A minibinder for the Spo0A C-terminal domain

A phenylalanine ends the target chain, and side chains from all three helices of a 64-residue minibinder gather around it. The target is a sporulation initiation factor Spo0A C-terminal domain-containing protein from Eubacteriales. All structures and binding effects here are computed, and none is measured.

Target sequence: MEKSERIIRTIIGAEKANTHALALSVEVMADLLFRQKIPMDDIYVGSDVYPVVAKRSGKSLTAATRQIERTANLCLDALHSPLAKQYIGRTISARPTPRMLIIYLAFYVHFDKPFFEVIQEHPSLLF

Starting binder: QQQDEDEISEAELRVLAEFLAEIFKKASKAQLESVIKELKKRSNSKFAQLLAKKLEELLKKKSQ

The predicted pose of the binder on its target:
């Protein structure tokens, strides 16, 4: 949790950013991907991630979803070339969805390496 | 689990599949055949089917 919040806050470049809901989403996603070994295309954030975050944060599903996606969009707005290379491993040619951002961050938090570097070495993690 | 608007976009899946296909260019024919077989088992995965198709194209080129 502390690591996930620190990374998100660093990307956004704001100490005041409300990072908790997105950080929980990243931790839930990392558990699904790496402990439970569920392929990314079988994970649905609306059913597998956001309800868990809502429960753990004491928020309604609607409120949790809104906060997660708002903070994810702040990250996406900030992920220009240097930060995208640092945290994702490539420049972004098409704007990622919040779901895909959560996956990228889950990889970075879990491996301490950007997503594209990890899958270069371990492509089977995606399937 | 019903898949709807929270799907990974087709554009994102194509970028990922192209990236992985470049990695697999160095793979042997036998390695490609094995990976394609495993990917095809995942009939409900759009990503696995897209990647399998790209790897089949690569395998065909190696056979020419």
């Amino acid at each position: 949790m502390e690591k996930s919040e620190r990374i998100i806050r660093t990307i956004i470049g704001a100490e005041k950013a409300n990072t908790h809901a997105l950080a929980l989403s990243v931790e839930v996603m990392a558990d699904l991907l790496f402990r439970q070994k569920i392929p990314m295309d079988d994970i649905y954030v609306g059913s597998d991630v956001y309800p868990v975050v809502a429960k753990r944060s004491g928020k309604s599903l609607t409120a949790a979803t809104r906060q997660i996606e708002r903070t994810a969009n702040l990250c996406l707005d900030a992920l220009h070339s240097p930060l995208a290379k640092q945290y994702i491993g490539r420049t972004i040619s098409a704007r990622p969805t919040p779901r895909m951002l959560i996956i990228y961050l889950a990889f970075y938090v879990h491996f301490d390496k950007p997503f594209f570097e990890v899958i270069q070495e371990h492509p089977s993690l995606l399937f | 689990q019903q898949q709807d608007e929270d799907e990974i976009s087709e554009a994102e899946l194509r970028v990922l599949a192209e990236f992985l296909a470049e990695i697999f260019k160095k793979a042997s024919k036998a390695q490609l055949e094995s990976v394609i077989k495993e990917l095809k088992k995942r009939s409900n995965s759009k990503f696995a089917q897209l990647l399998a198709k790209k790897l089949e194209e690569l395998l065909k080129k190696k056979s020419q």

Initially, binder L20, V35, L39 and L51 surround that phenylalanine, F127. The binder's first helix lies across target M40, M100, F116 and P123, its opening loop reaches target Y44 and R99, and its loop between helices 2 and 3 faces the acidic target pair D41 and D42. Every swap is made in the binder, and each step is compared with the running best.

Step 1. Do D6P, E7K and L20M favour binding or disfavour it?

Prediction: They disfavour it, so the starting design stays. Binder D6 rests against target Y44 and V45 and hydrogen-bonds to the V45 and G46 backbone and to R99. Proline keeps none of this. That loss plausibly outweighs the bonds binder K7 forms with target D41 and Y44, and the extra reach of M20 to target I119.

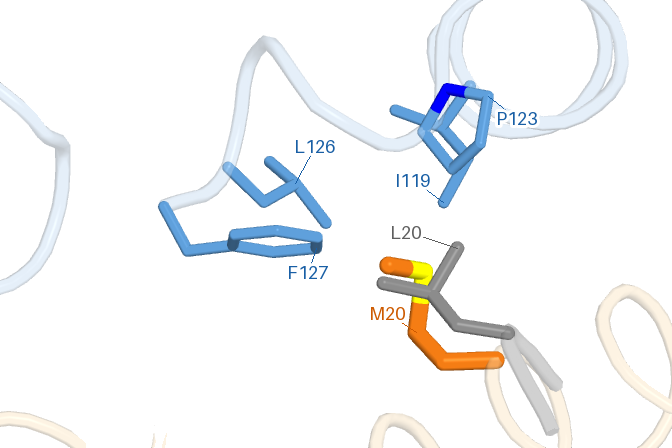
L20M beside target I119, P123, L126 and F127, with the old side chain gray, the new one orange and target residues blue. These views use one predicted model apiece and draw its polar contacts as dashes; the discussion ignores those that don't recur across predictions.

Step 2. True or false: the F24Y, E38K variant would outperform the running best.

Prediction: True, and both swaps are carried forward. In helix 1, Y24 keeps target P123 and adds F127, while binder I23 also meets P123. In helix 2, K38 lies against F127, where glutamate had no lasting contact. Fuller enclosure of the terminal ring may explain the gain, though neither swap can be credited alone.

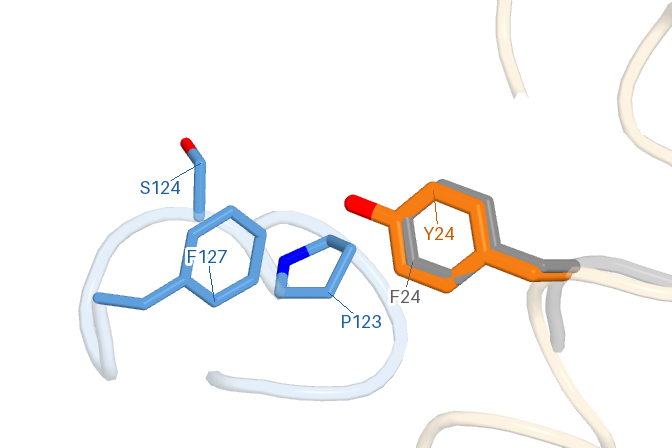
F24Y beside target P123, S124 and F127.

Step 3. Do D4N and E7T impair binding?

Prediction: No; binding is left about intact, and the running best stands. Binder position 4 stays free of the target either way. T7 trades glancing contact with target T97 and R99 for packing against Y44, apparently to little effect.

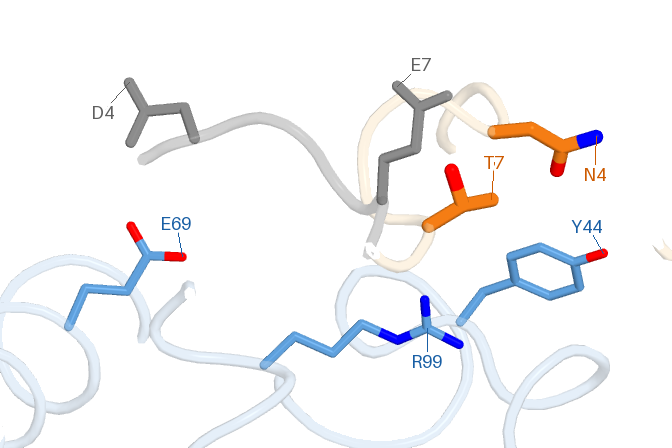
E7T and D4N with target Y44, E69 and R99.

Step 4. Is binding gained or reduced with Q1N, E7T and I8N?

Prediction: Neither; it is essentially unchanged, and the swaps are dropped. Binder position 1 remains unengaged and T7 only grazes the target. N8 gives up isoleucine's packing against target M40, R99 and M100 for a hydrogen bond to R99. Either that bond compensates or the packing contributes little.

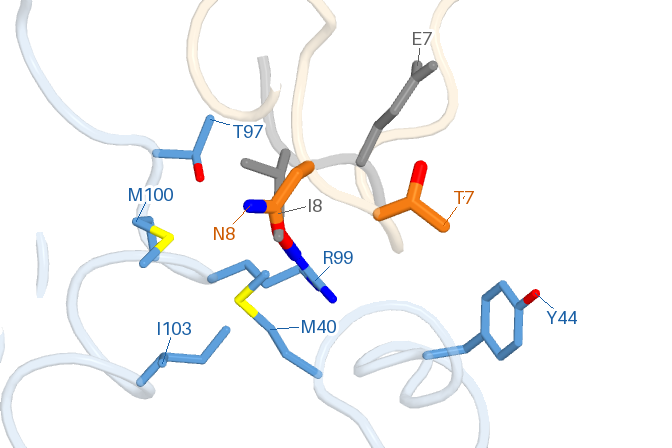
I8N and E7T near target M40, Y44, R99 and M100.

Step 5. What is the binding outcome of A11V and E12D?

Prediction: No meaningful shift, so neither is kept. In helix 1, position 11 only brushes target A94 before and after. The shorter D12 loses target P96 but retains M100 and the hydrogen bonds to T97, suggesting that either acid can serve.

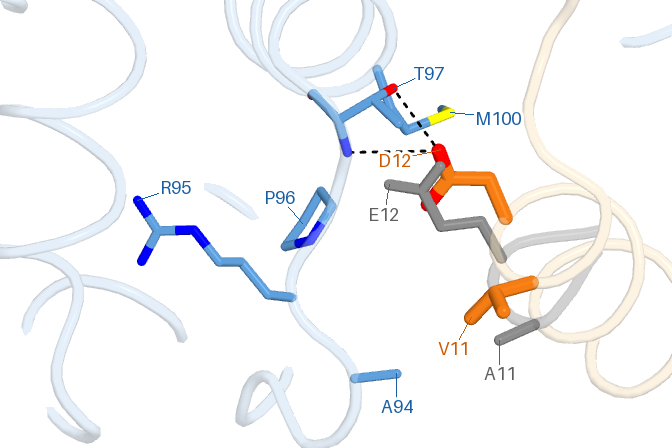
E12D and A11V beside target A94, P96, T97 and M100.

Step 6. Do E7R, E12F and L16I weaken the interaction?

Prediction: No, it is essentially unaffected, and the running best stays. Binder F12 cannot keep the bonds to target T97, but lays its ring against R95, P96 and M100. I16 loses target M100 while holding M40, F115 and F116, and R7 bonds to target Y44. The new contacts may offset those lost.

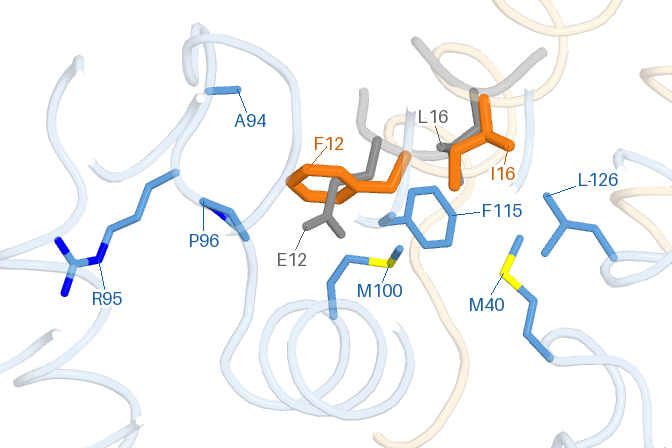
L16I and E12F among target M40, R95, P96, M100 and F115.

Step 7. Do D6E, E7S and L51K favour binding or disfavour it?

Prediction: They strongly disfavour it and are discarded. Binder E6 has aspartate's charge but none of its contacts, hinting that length matters, and neighbouring S7 and I8 are disengaged too. In helix 3, K51 leaves target F127 for a salt bridge with D41 and a bond to the L126 backbone. The released loop and the less covered ring could both contribute.

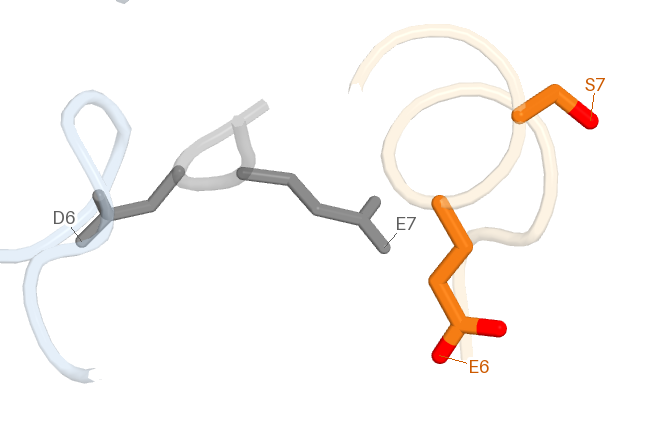
D6E and E7S, with the old binder laid onto the new pose and no target residue near enough to draw.

Step 8. True or false: the L16H, F19I, K38S variant would outperform the running best.

Prediction: False, it would fall far short and is set aside. Binder H16 bonds to target D41 but abandons F115 and F116. The smaller I19 loses target I119, and S38 no longer reaches F127. Each swap removes nonpolar contact, which a new hydrogen bond probably cannot repay.

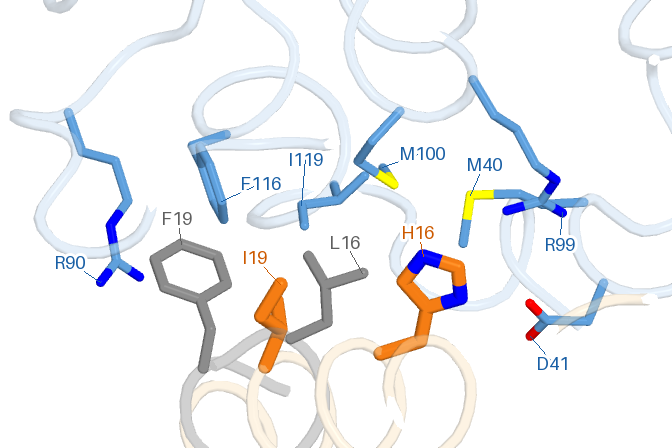
L16H and F19I among target M40, D41, M100, F116 and I119.

Step 9. Do Y24F and S45R impair binding?

Prediction: Yes, binding is impaired, so Y24 and S45 remain. Binder F24 still touches target P123 and F127, although binder I23 slips off P123. R45 gains a salt bridge with target D42 and a bond to Y44, but forfeits serine's hydrogen bond to D41. Either missing hydroxyl might be responsible.

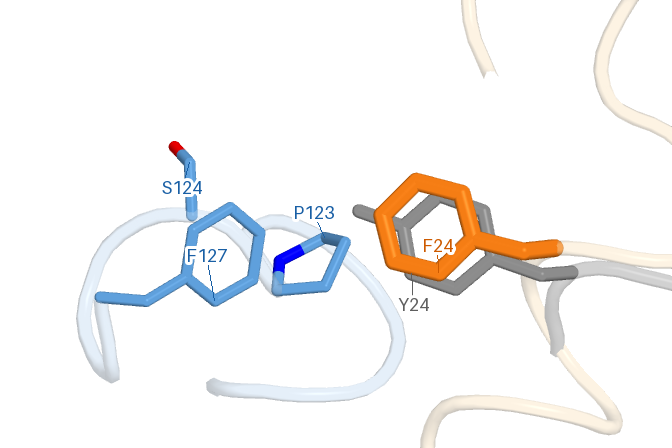
Y24F beside target P123, S124 and F127.

Step 10. Is binding gained or reduced with E7S, L39F and S45N?

Prediction: Greatly reduced, and nothing is kept. Binder S7 stays marginal and F39 still meets target F127. N45 touches target D41 without serine's hydrogen bond, echoing step 9, and the opening loop sheds some packing. The contacts do not clearly explain so large a drop.

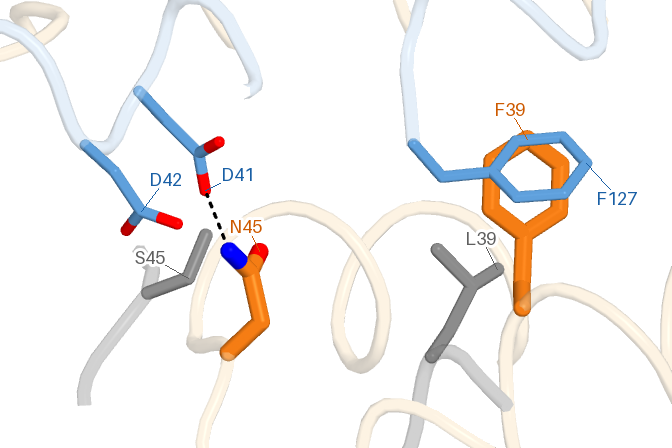
S45N and L39F with target D41, D42 and F127.

Step 11. What is the binding outcome of Q3H and L16F?

Prediction: No meaningful shift, leaving the running best in place. Binder position 3 stays out of the interface. F16 covers the same target residues as leucine, M40, M100, F115 and F116, though binder E12 loses some contact. Together with step 6, this suggests a patch that accepts several hydrophobic shapes.

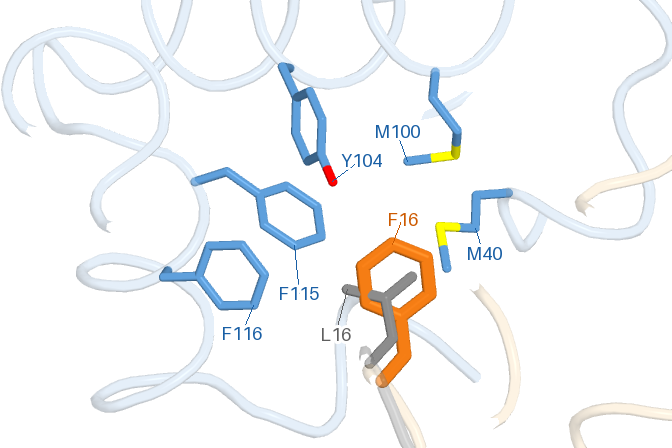
L16F among target M40, M100, F115 and F116.

Step 12. Do I8L and R42Q weaken the interaction?

Prediction: Yes, severely, and both are dropped. Binder L8 shifts from target M40, R99 and M100 to T97. Neutral Q42 still lies against target P39 but cannot form arginine's salt bridge with D42. Since step 4 tolerates losing the isoleucine's packing, the salt bridge is the likelier cause.

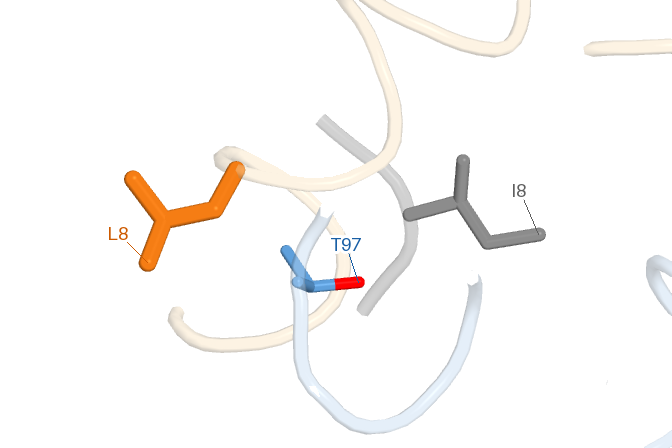
I8L beside target T97, with the old binder laid onto the new pose.

Step 13. Do E7D, E12S and R42V favour binding or disfavour it?

Prediction: They disfavour it and are not retained. Binder S12 seems too short for target P96, T97 and M100, while V42 loses both target P39 and the bridge to D42. D7 makes no lasting contact, and binder D6 loses part of its hold. The cost may be spread across these sites.

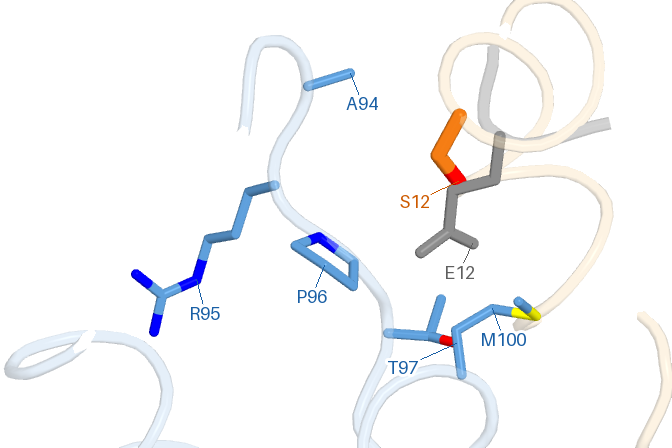
E12S near target A94, P96, T97 and M100.

Step 14. True or false: the E12M, R42Y, K46L variant would outperform the running best.

Prediction: False, it would underperform by a wide margin and is discarded. Binder M12 leaves its bonds with target T97 to lie against Y104, and L46 loses a faint contact with target D41. Y42 touches target P39 and D42 but carries no charge. Once again, a missing salt bridge accompanies poorer predicted binding.

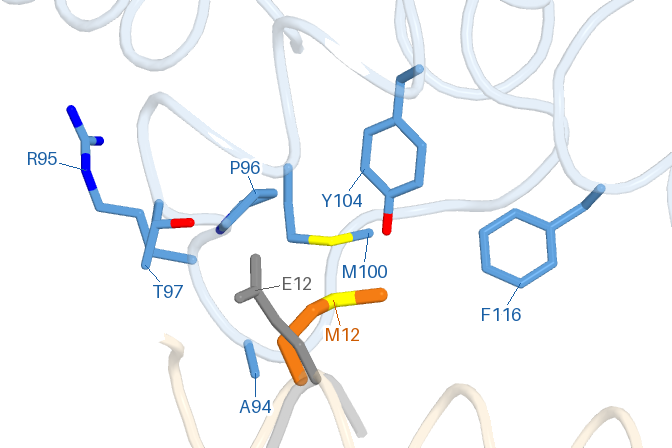
E12M near target P96, T97, M100 and Y104.

Step 15. Do E12Y and A48E impair binding?

Prediction: Yes, heavily, so the running best holds. The variant cannot be placed reliably on the target, leaving its contacts unknown. Step 6 tolerates a ring at binder position 12, so suspicion falls on E48 in helix 3, which puts an acid where alanine skims target D41. Charge repulsion is only a conjecture.

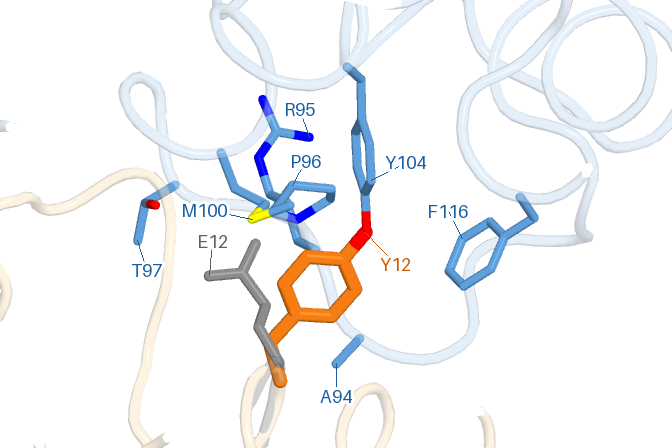
E12Y near target P96, T97 and M100, with the variant laid onto the earlier design's pose.

Step 16. Is binding gained or reduced with E5P, E7T and N44H?

Prediction: Gained, and this becomes the running best. Previously idle loop positions join in: binder P5 rests on target V45 and Y50, and H44 hydrogen-bonds to target D42. Binder I8 meanwhile loses packing. T7 only grazes target T97 and appears in the ties of steps 3 and 4, so P5, H44 or both probably supply the gain.

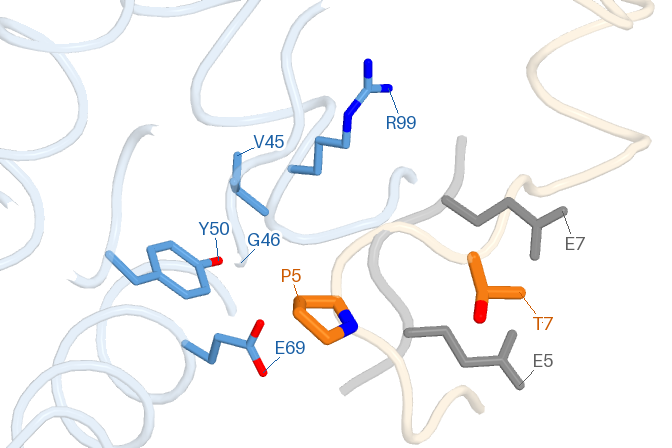
E5P and E7T with target V45, G46, Y50 and R99.

The overall best carries E5P, E7T, F24Y, E38K and N44H. It is predicted to bind far better than the start, with a confidently modelled interface.

Final binder: QQQDPDTISEAELRVLAEFLAEIYKKASKAQLESVIKKLKKRSHSKFAQLLAKKLEELLKKKSQ

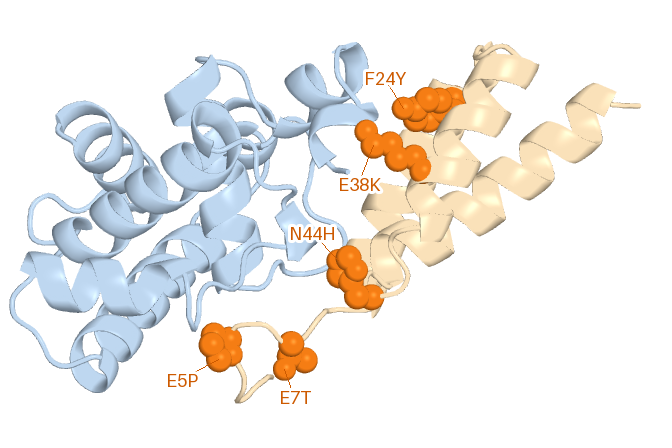
The final complex, with the target pale blue, the binder pale orange and side chains that differ from the start as orange spheres.

For this target, the predictions favour a nonpolar core held between polar anchors, although combined swaps leave individual roles inferred. Binder positions 16, 19 and 20 suit substantial hydrophobic side chains over target M100, F115, F116, I119 and L126, while binder Y24, V35, L39 and L51 enclose target F127. In the opening loop, they favour aspartate at position 6 against the target's V45 and G46 backbone, with proline beside it. Facing target D41 and D42, they favour arginine at binder position 42, histidine at 44 and serine at 45. Position 12 accepts an acid that bonds to target T97, or a phenylalanine packed nearby. The changes to avoid are those seen in the weaker predictions: replacing binder D6, R42 or S45, putting polar side chains at 16 or 51, and possibly adding an acid next to target D41.